Designing a minibinder against Sulfurisphaera tokodaii type-4 uracil-DNA glycosylase

The starting design is a 73-residue, three-helix minibinder that lays its second helix across the target, with the other two helices contributing at one side. The target is the type-4 uracil-DNA glycosylase of Sulfurisphaera tokodaii, an enzyme that removes uracil from DNA. All structures and binding changes here are computed predictions, not measurements.

Target sequence: MDSLEKIKEEVISCKKCKLWQFRTNAVPGEGYPKAEIMFVGEAPGENEDKEGRPFVGAAGKLLTQMIKEILGLERDQVFITNVVKCRPPNNRDPEEDEITACSPYLDRQIDIIMPKIIVTLGRHSTKYIFSKMGENFSSITKVRGKSYVWKYKEKEIIVFPTYHPAAALYNPNLRKILEEDFKKIRELAITPKRYTIDYFLGGKNRSWDKREKSDSNSGK

Starting binder: QDFLFEQEVYEMHEKMPAEEAYADILRGKRMELRQIETGDLEISEEEREKIMERFERFLEKAKKRIEEERKKQ

Predicted starting complex, target first:
């Protein structure tokens, strides 16, 4: 039986791509094993590499602040990871072969956690998850701020792309957009799961309708 | 206003060592430039220059902190 602890042990000693030669510590991810919200970033930076923990530098502190202040959650109530779990040297973009080698760990983490919502932070995690669900990726600006339904192993996962916090840390316009996106994530997180089936089938809309009515006014 | 946003960034950086703040600013600059280069962020040349000037202000302040911390020790 697979487990988050088994994945963590494998990631810590992993040599499947060249990044193991440059890392100080691999960064498996951390959080609540039954998290309803899973955040997936790009790759570890310098601080994450030193500590072996995801999102602990300045961008990570911004992410943590938004989780607390907008979602009302602590870090140990969500799960946080990256598509690539070892730091690329000089914080370069992860390469295709590095993503290919490392992304199976993310797949296994998703299988175990089965979150209600996957928030993809930036183009790399968004492109990866979209490829898994058969969704076309054009650019983060065009796809962010919307929810996409991933039919996965007889369940549904909401995929919600947004900007990477590192990009928003130094850009006030992107910071505002990221905060607006987190407010949408909050609304999705408090929406009862069963209304999704009722909503699409035209059935009883008992538990979903209080918030979604204002958002779903299509002007019929 | 940009000034109030910059104060928030400075506050965040004061919670970390100056050399760490400097490295983080460089990472942020690289991330922003990457988004422009890939087309993930469509901006005018004027907006690009404002972004770069803001990064230079952040880097200069962190560099001064590094120099001050090194002189004291």
């Amino acid at each position: 039986m697979d487990s988050l602890e088994k994945i963590k042990e494998e990631v810590i000693s992993c040599k499947k791509c060249k990044l193991w030669q440059f890392r100080t510590n691999a960064v498996p991810g951390e959080g609540y094993p039954k998290a309803e919200i899973m955040f997936v970033g790009e790759a570890p930076g310098e601080n994450e590499d030193k500590e072996g923990r995801p999102f602990v530098g300045a961008a990570g502190k911004l992410l943590t602040q938004m989780i607390k202040e907008i979602l009302g959650l602590e870090r140990d109530q969500v799960f946080i990871t990256n598509v690539v779990k070892c730091r690329p040297p000089n914080n370069r973009d992860p390469e295709e072969d590095e993503i290919t080698a490392c992304s199976p760990y993310l797949d296994r983490q998703i299988d175990i956690i089965m979150p209600k919502i996957i928030v993809t932070l930036g183009r790399h995690s968004t492109k990866y998850i979209f490829s898994k669900m058969g969704e076309n990726f054009s650019s983060i600006t065009k796809v962010r701020g919307k929810s996409y339904v991933w039919k996965y192993k007889e369940k549904e996962i909401i995929v919600f792309p947004t900007y990477h916090p590192a990009a928003a840390l130094y850009n006030p316009n992107l910071r505002k957009i990221l905060e607006e996106d987190f407010k949408k994530i909050r609304e999705l997180a408090i929406t009862p799961k069963r209304y999704t089936i009722d909503y699409f089938l035209g059935g009883k809309n008992r538990s979903w309708d209080k918030r979604e009515k204002s958002d779903s006014n299509s002007g019929k | 206003q940009d000034f109030l946003f910059e104060q928030e960034v400075y506050e965040m950086h004061e919670k970390m060592p100056a050399e760490e703040a400097y490295a983080d600013i460089l990472r942020g600059k690289r991330m922003e430039l990457r988004q422009i280069e890939t087309g993930d962020l469509e901006i005018s040349e004027e907006e690009r220059e404002k972004i770069m000037e803001r990064f230079e202000r952040f880097l200069e302040k962190a560099k001064k902190r590094i120099e001050e911390e090194r002189k004291k020790q």

The binder's Phe5, Val9, His13, Ile25, Phe55 and Phe58 gather around target Tyr170. Along helix 2, binder Glu20 hydrogen-bonds to target Asn47, and binder Met31 rests against target His164 and Ala166. In the following loop, binder Asp40 forms a salt bridge with target Arg123. Every mutation below is made in the binder and compared with the baseline, meaning the best design so far.

1. The binder with Phe55 to Val is predicted to be a weaker hit than the baseline. This helix 3 position touches target Tyr170 with either side chain, but valine is much smaller and probably fills the space around the tyrosine less well. The hydrogen bond from binder Glu20 to target Asn47 also disappears. Phe55 stays.

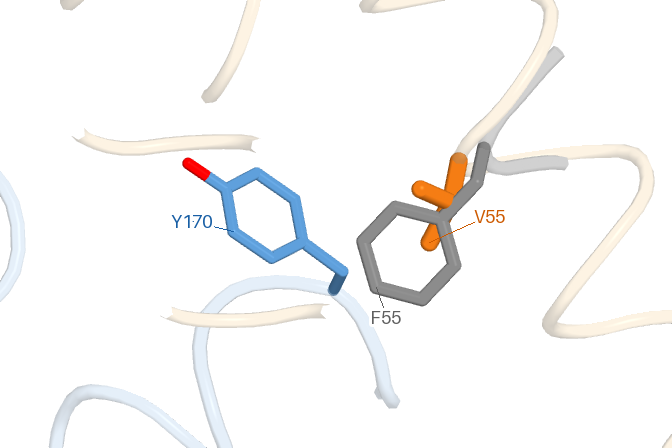
Phe55 to Val beside target Tyr170, with the old side chain in gray, the new one in orange and the target in blue. Here and below, any dashes link polar atoms that lie close in one sampled model; a bond that most other predictions lack is treated as absent in the text.

2. With Gln35 to Tyr, the predicted interaction with the target suffers badly. The glutamine, on helix 2, only grazes target Ile140, Tyr163, Ala167 and Leu174, and the variant cannot be placed reliably. There may be too little room here for a rigid ring. The baseline is unchanged.

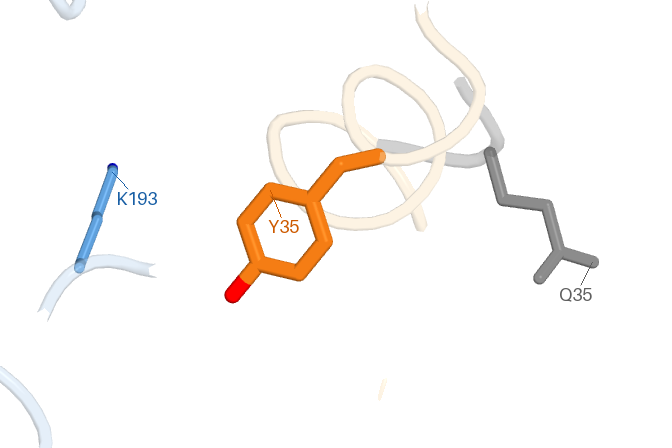
Gln35 to Tyr with target Lys193, the old binder superimposed on the new pose.

3. Glu20 to Leu with Asp24 to Tyr is, in sum, a large predicted setback. In the baseline these helix 2 residues hydrogen-bond to target Asn47 and Tyr170, respectively. The variant has no dependable binding position. Lost polar contacts or added bulk could be responsible, and neither mutation can be blamed alone. Both are dropped.

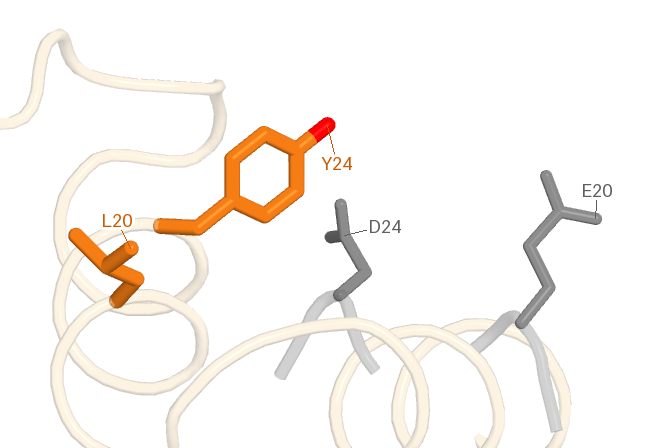
Glu20 to Leu and Asp24 to Tyr, with the old binder overlaid on the new pose.

4. Introducing Glu20 to Lys and Asp24 to Ser is expected to raise binding greatly. Lys20 stays against target Asn47 and adds a salt bridge to target Glu51 and a hydrogen bond to the backbone of target Val56. Ser24 trades the bond to target Tyr170 for bonds to target Asn47 and the Ala58 backbone. Removing two negative charges and adding a positive one plausibly suits this acidic stretch, which includes target Glu46, Glu48 and Glu51. Both mutations enter the baseline.

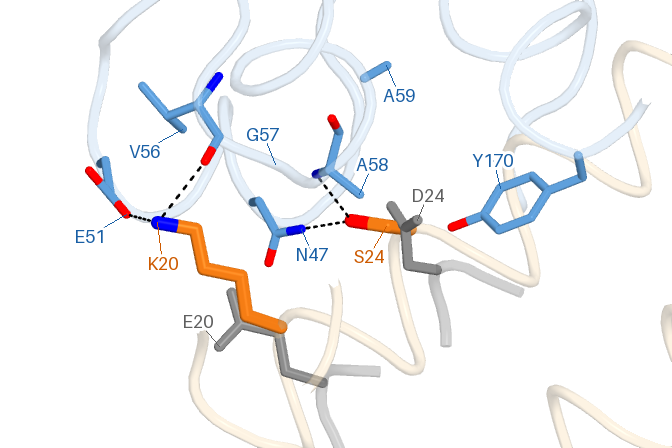
Glu20 to Lys and Asp24 to Ser among target Asn47, Glu51, Val56, Ala58 and Tyr170.

5. Once Arg27 to Lys is introduced, the design is modelled as a far weaker binder. From helix 2, the arginine lies against target Gly45 and Ala166, pairs with target Glu48 and hydrogen-bonds to the backbone of target Ala43. Lysine keeps only the backbone bond. Positive charge alone apparently cannot stand in for arginine's broad, flat end. Arg27 stays.

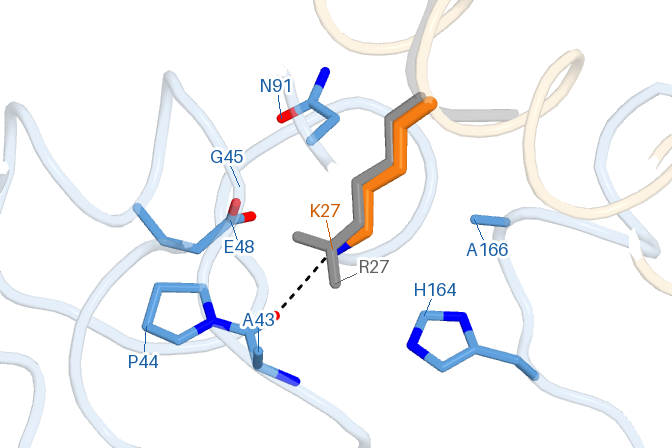
Arg27 to Lys near target Ala43, Gly45, Glu48 and Ala166.

6. Incorporating Lys20 to Glu is predicted to reduce affinity. Glutamate still hydrogen-bonds to target Asn47, but the links to target Glu51 and Val56 are gone, probably because like charges repel. Since binder Ser24 remains, this trial isolates a contribution from Lys20, which is kept.

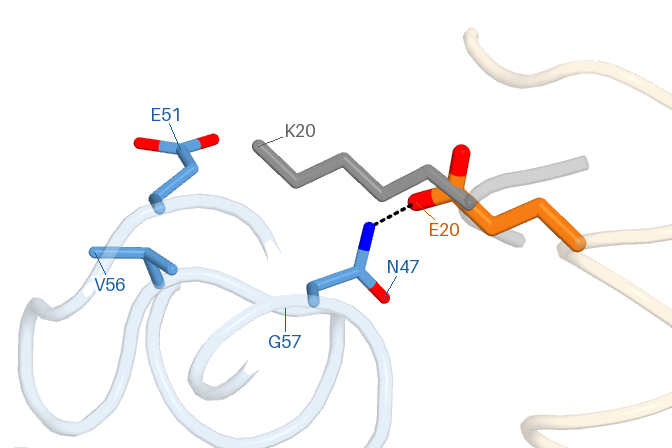
Lys20 to Glu beside target Asn47, Glu51, Val56 and Gly57.

7. The binder with Asp40 to Trp and Phe55 to Tyr is computed to be a much weaker hit than the baseline. Asp40 ties its loop to target Arg123, Ile140 and Thr141, whereas tryptophan merely brushes target Lys142. Tyr55 still meets target Tyr170. The lost loop contacts look the likelier cause, although the added hydroxyl at position 55 could also matter. Neither mutation is kept.

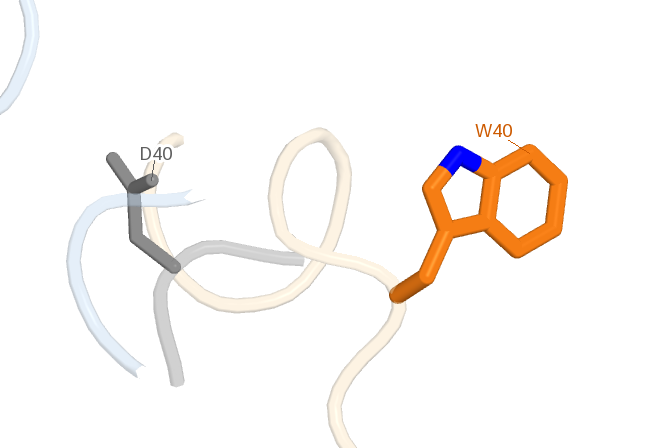
Asp40 to Trp, with the old binder superimposed on the new pose.

8. With Val9 to Glu and Phe55 to Leu, the modelled interaction suffers severely. Both original residues, on helices 1 and 3, touch target Tyr170, and the variant's placement is too uncertain to read contacts from. Putting a charge into this greasy cluster while removing a ring probably disrupts it, but the effects cannot be separated. The baseline stands.

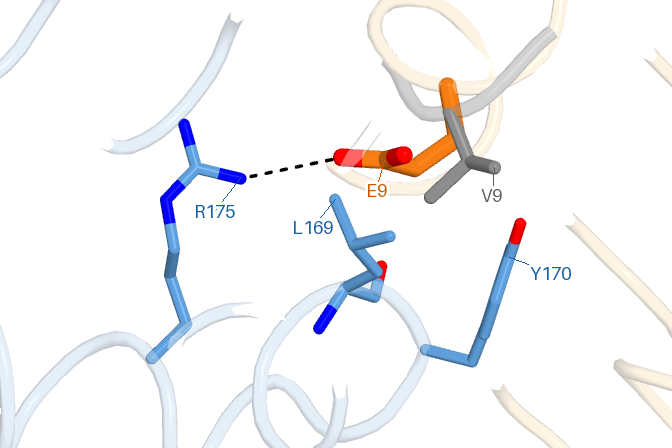
Val9 to Glu near target Leu169, Tyr170 and Arg175.

9. Glu32 to Phe amounts to a slight predicted improvement. On helix 2, the glutamate hydrogen-bonds to target Asn171, while phenylalanine makes no consistent target contact. New hydrogen bonds appear elsewhere, from binder Arg34 to target His124 and from binder Glu47 to target Asn173. The local contacts do not explain the gain, which may be indirect. Phe32 is carried forward.

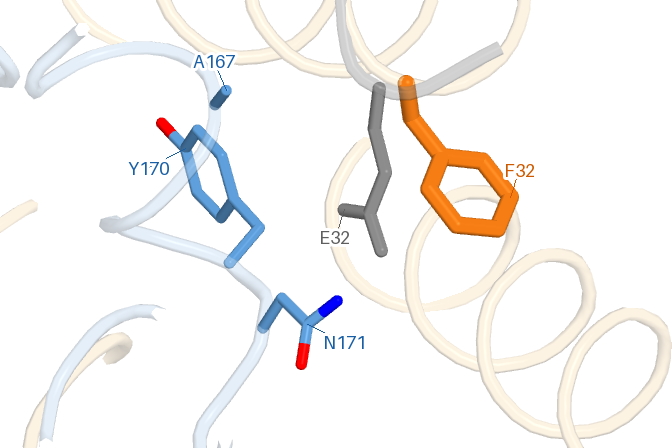
Glu32 to Phe with target Ala167, Tyr170 and Asn171.

10. Introducing Phe5 to His is predicted to raise binding. This helix 1 position keeps touching target Tyr170 and Pro172 but gives up target Asn171, which binder Ile51 now contacts. A smaller, more polar ring may suit the edge of the cluster while still offering the tyrosine a flat face. His5 joins the baseline.

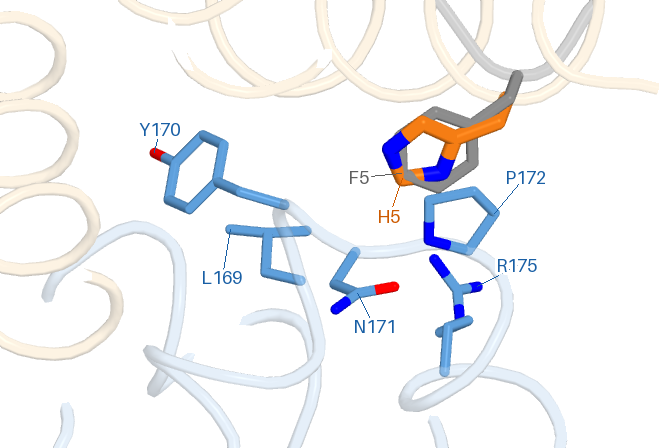
Phe5 to His beside target Tyr170, Asn171 and Pro172.

11. Once Glu14 to Lys and Arg27 to Tyr are introduced, predicted binding is neither tighter nor weaker. Position 14, on helix 1, has no lasting target contact either way. Tyr27 loses the salt bridge to target Glu48, but retains the contacts with target Ala43, Gly45 and Asn91 and adds target Ala166. Taken with trial 5, this suggests that flat packing matters more here than charge, although Lys14 could be compensating. Neither is adopted.

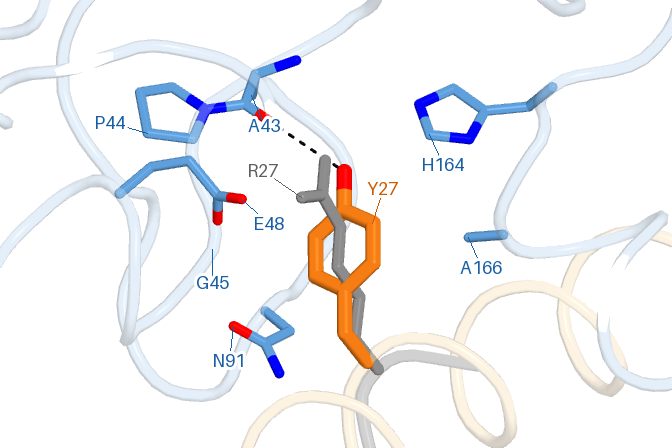
Arg27 to Tyr among target Ala43, Gly45, Glu48, Asn91 and Ala166.

12. Incorporating Ile51 to Tyr is not expected to alter affinity appreciably. From helix 3, tyrosine keeps the contact with target Asn171, adds a hydrogen bond to it and reaches target Pro172. Losses elsewhere may offset this, including binder His5 against target Tyr170 and binder Leu41 against target Leu174. Ile51 stays.

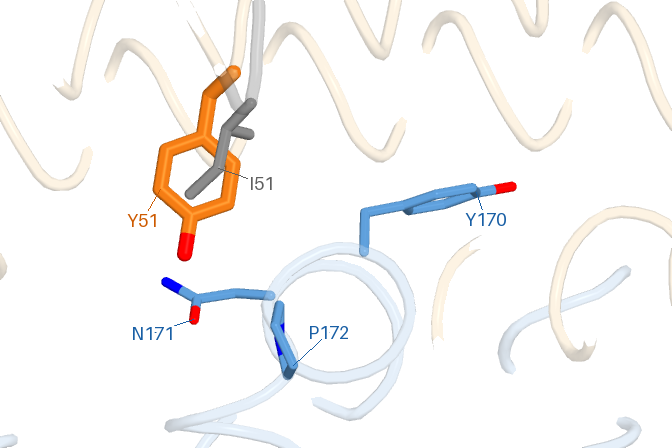
Ile51 to Tyr beside target Tyr170, Asn171 and Pro172.

13. The binder with Arg30 to Gln and Asp40 to Asn is a far weaker predicted hit than the baseline. Arg30, on helix 2, bonds to the backbone of target Asn90 and leans on target Asn91, while Asp40 pairs with target Arg123. With both charges removed, no convincing bound arrangement emerges. Asparagine nearly matches aspartate in shape, so charge may matter at position 40, but losing Arg30 could also explain the result. Both mutations are dropped.

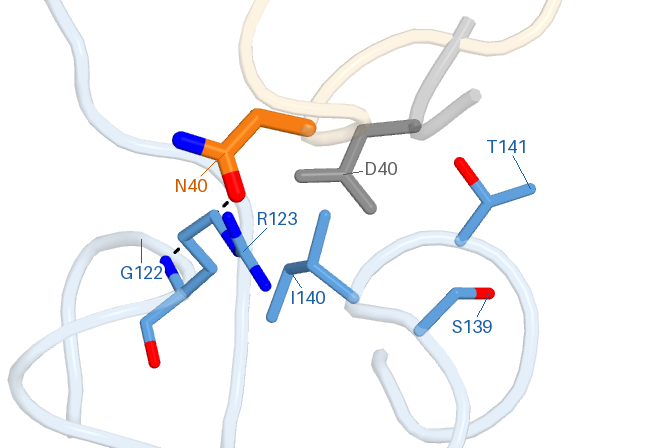
Asp40 to Asn near target Arg123, Ser139, Ile140 and Thr141.

14. With His5 to Ile and Ile25 to Tyr, the computed interaction suffers. Ile5 touches target Pro172 but no longer target Tyr170, while position 25 on helix 2 meets that tyrosine with either side chain. The missing ring at position 5 or crowding at position 25 could account for the decline. The baseline is retained.

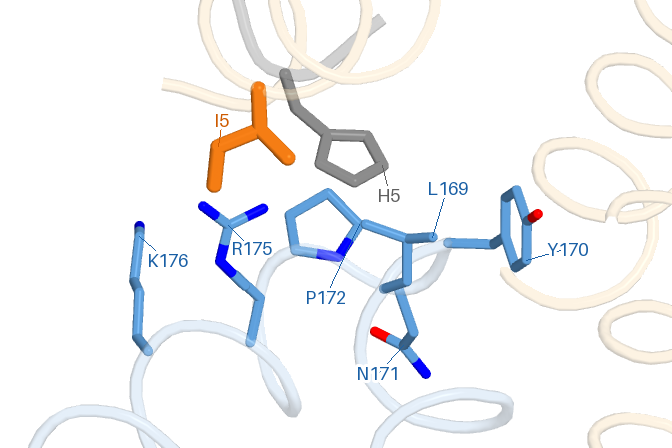
His5 to Ile with target Leu169, Tyr170, Pro172 and Arg175.

The best design overall comes from trial 10 and carries Phe5 to His, Glu20 to Lys, Asp24 to Ser and Glu32 to Phe. It is predicted to bind far better than the start, and its interface is modelled with confidence.

Final binder: QDFLHEQEVYEMHEKMPAEKAYASILRGKRMFLRQIETGDLEISEEEREKIMERFERFLEKAKKRIEEERKKQ

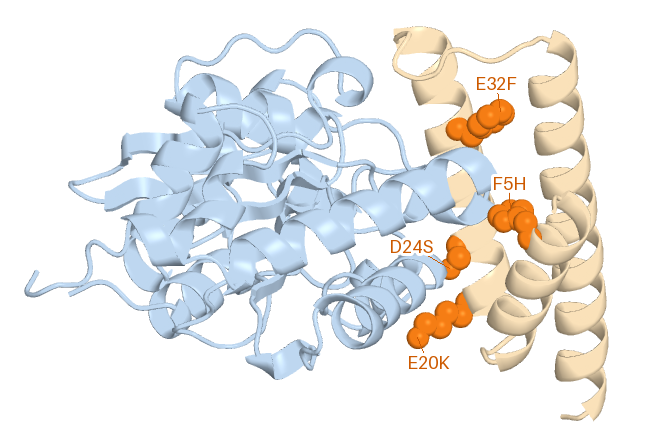
The final complex, with the target in pale blue, the binder in pale orange and the side chains that differ from the start as orange spheres.

For this target, the predictions favor a snug, largely hydrophobic enclosure for its Tyr170, built from binder Val9, His13, Ile25, Phe55 and Phe58, with histidine preferred at position 5. Facing the acidic stretch around target Glu51, they favor lysine at binder position 20, accompanied by a small hydrogen-bonding serine at 24. Binder position 27 appears to need a broad, flat side chain, either arginine or possibly tyrosine, and phenylalanine at 32 offers a slight advantage.

The predictions also favor keeping binder Arg30 and Asp40, although that evidence comes only from paired mutations. The clearest things to avoid in the binder are glutamate at 20, lysine at 27, tyrosine at 35 and valine at 55. A charge at 9 and bulky residues at 20 and 24 are also suspect.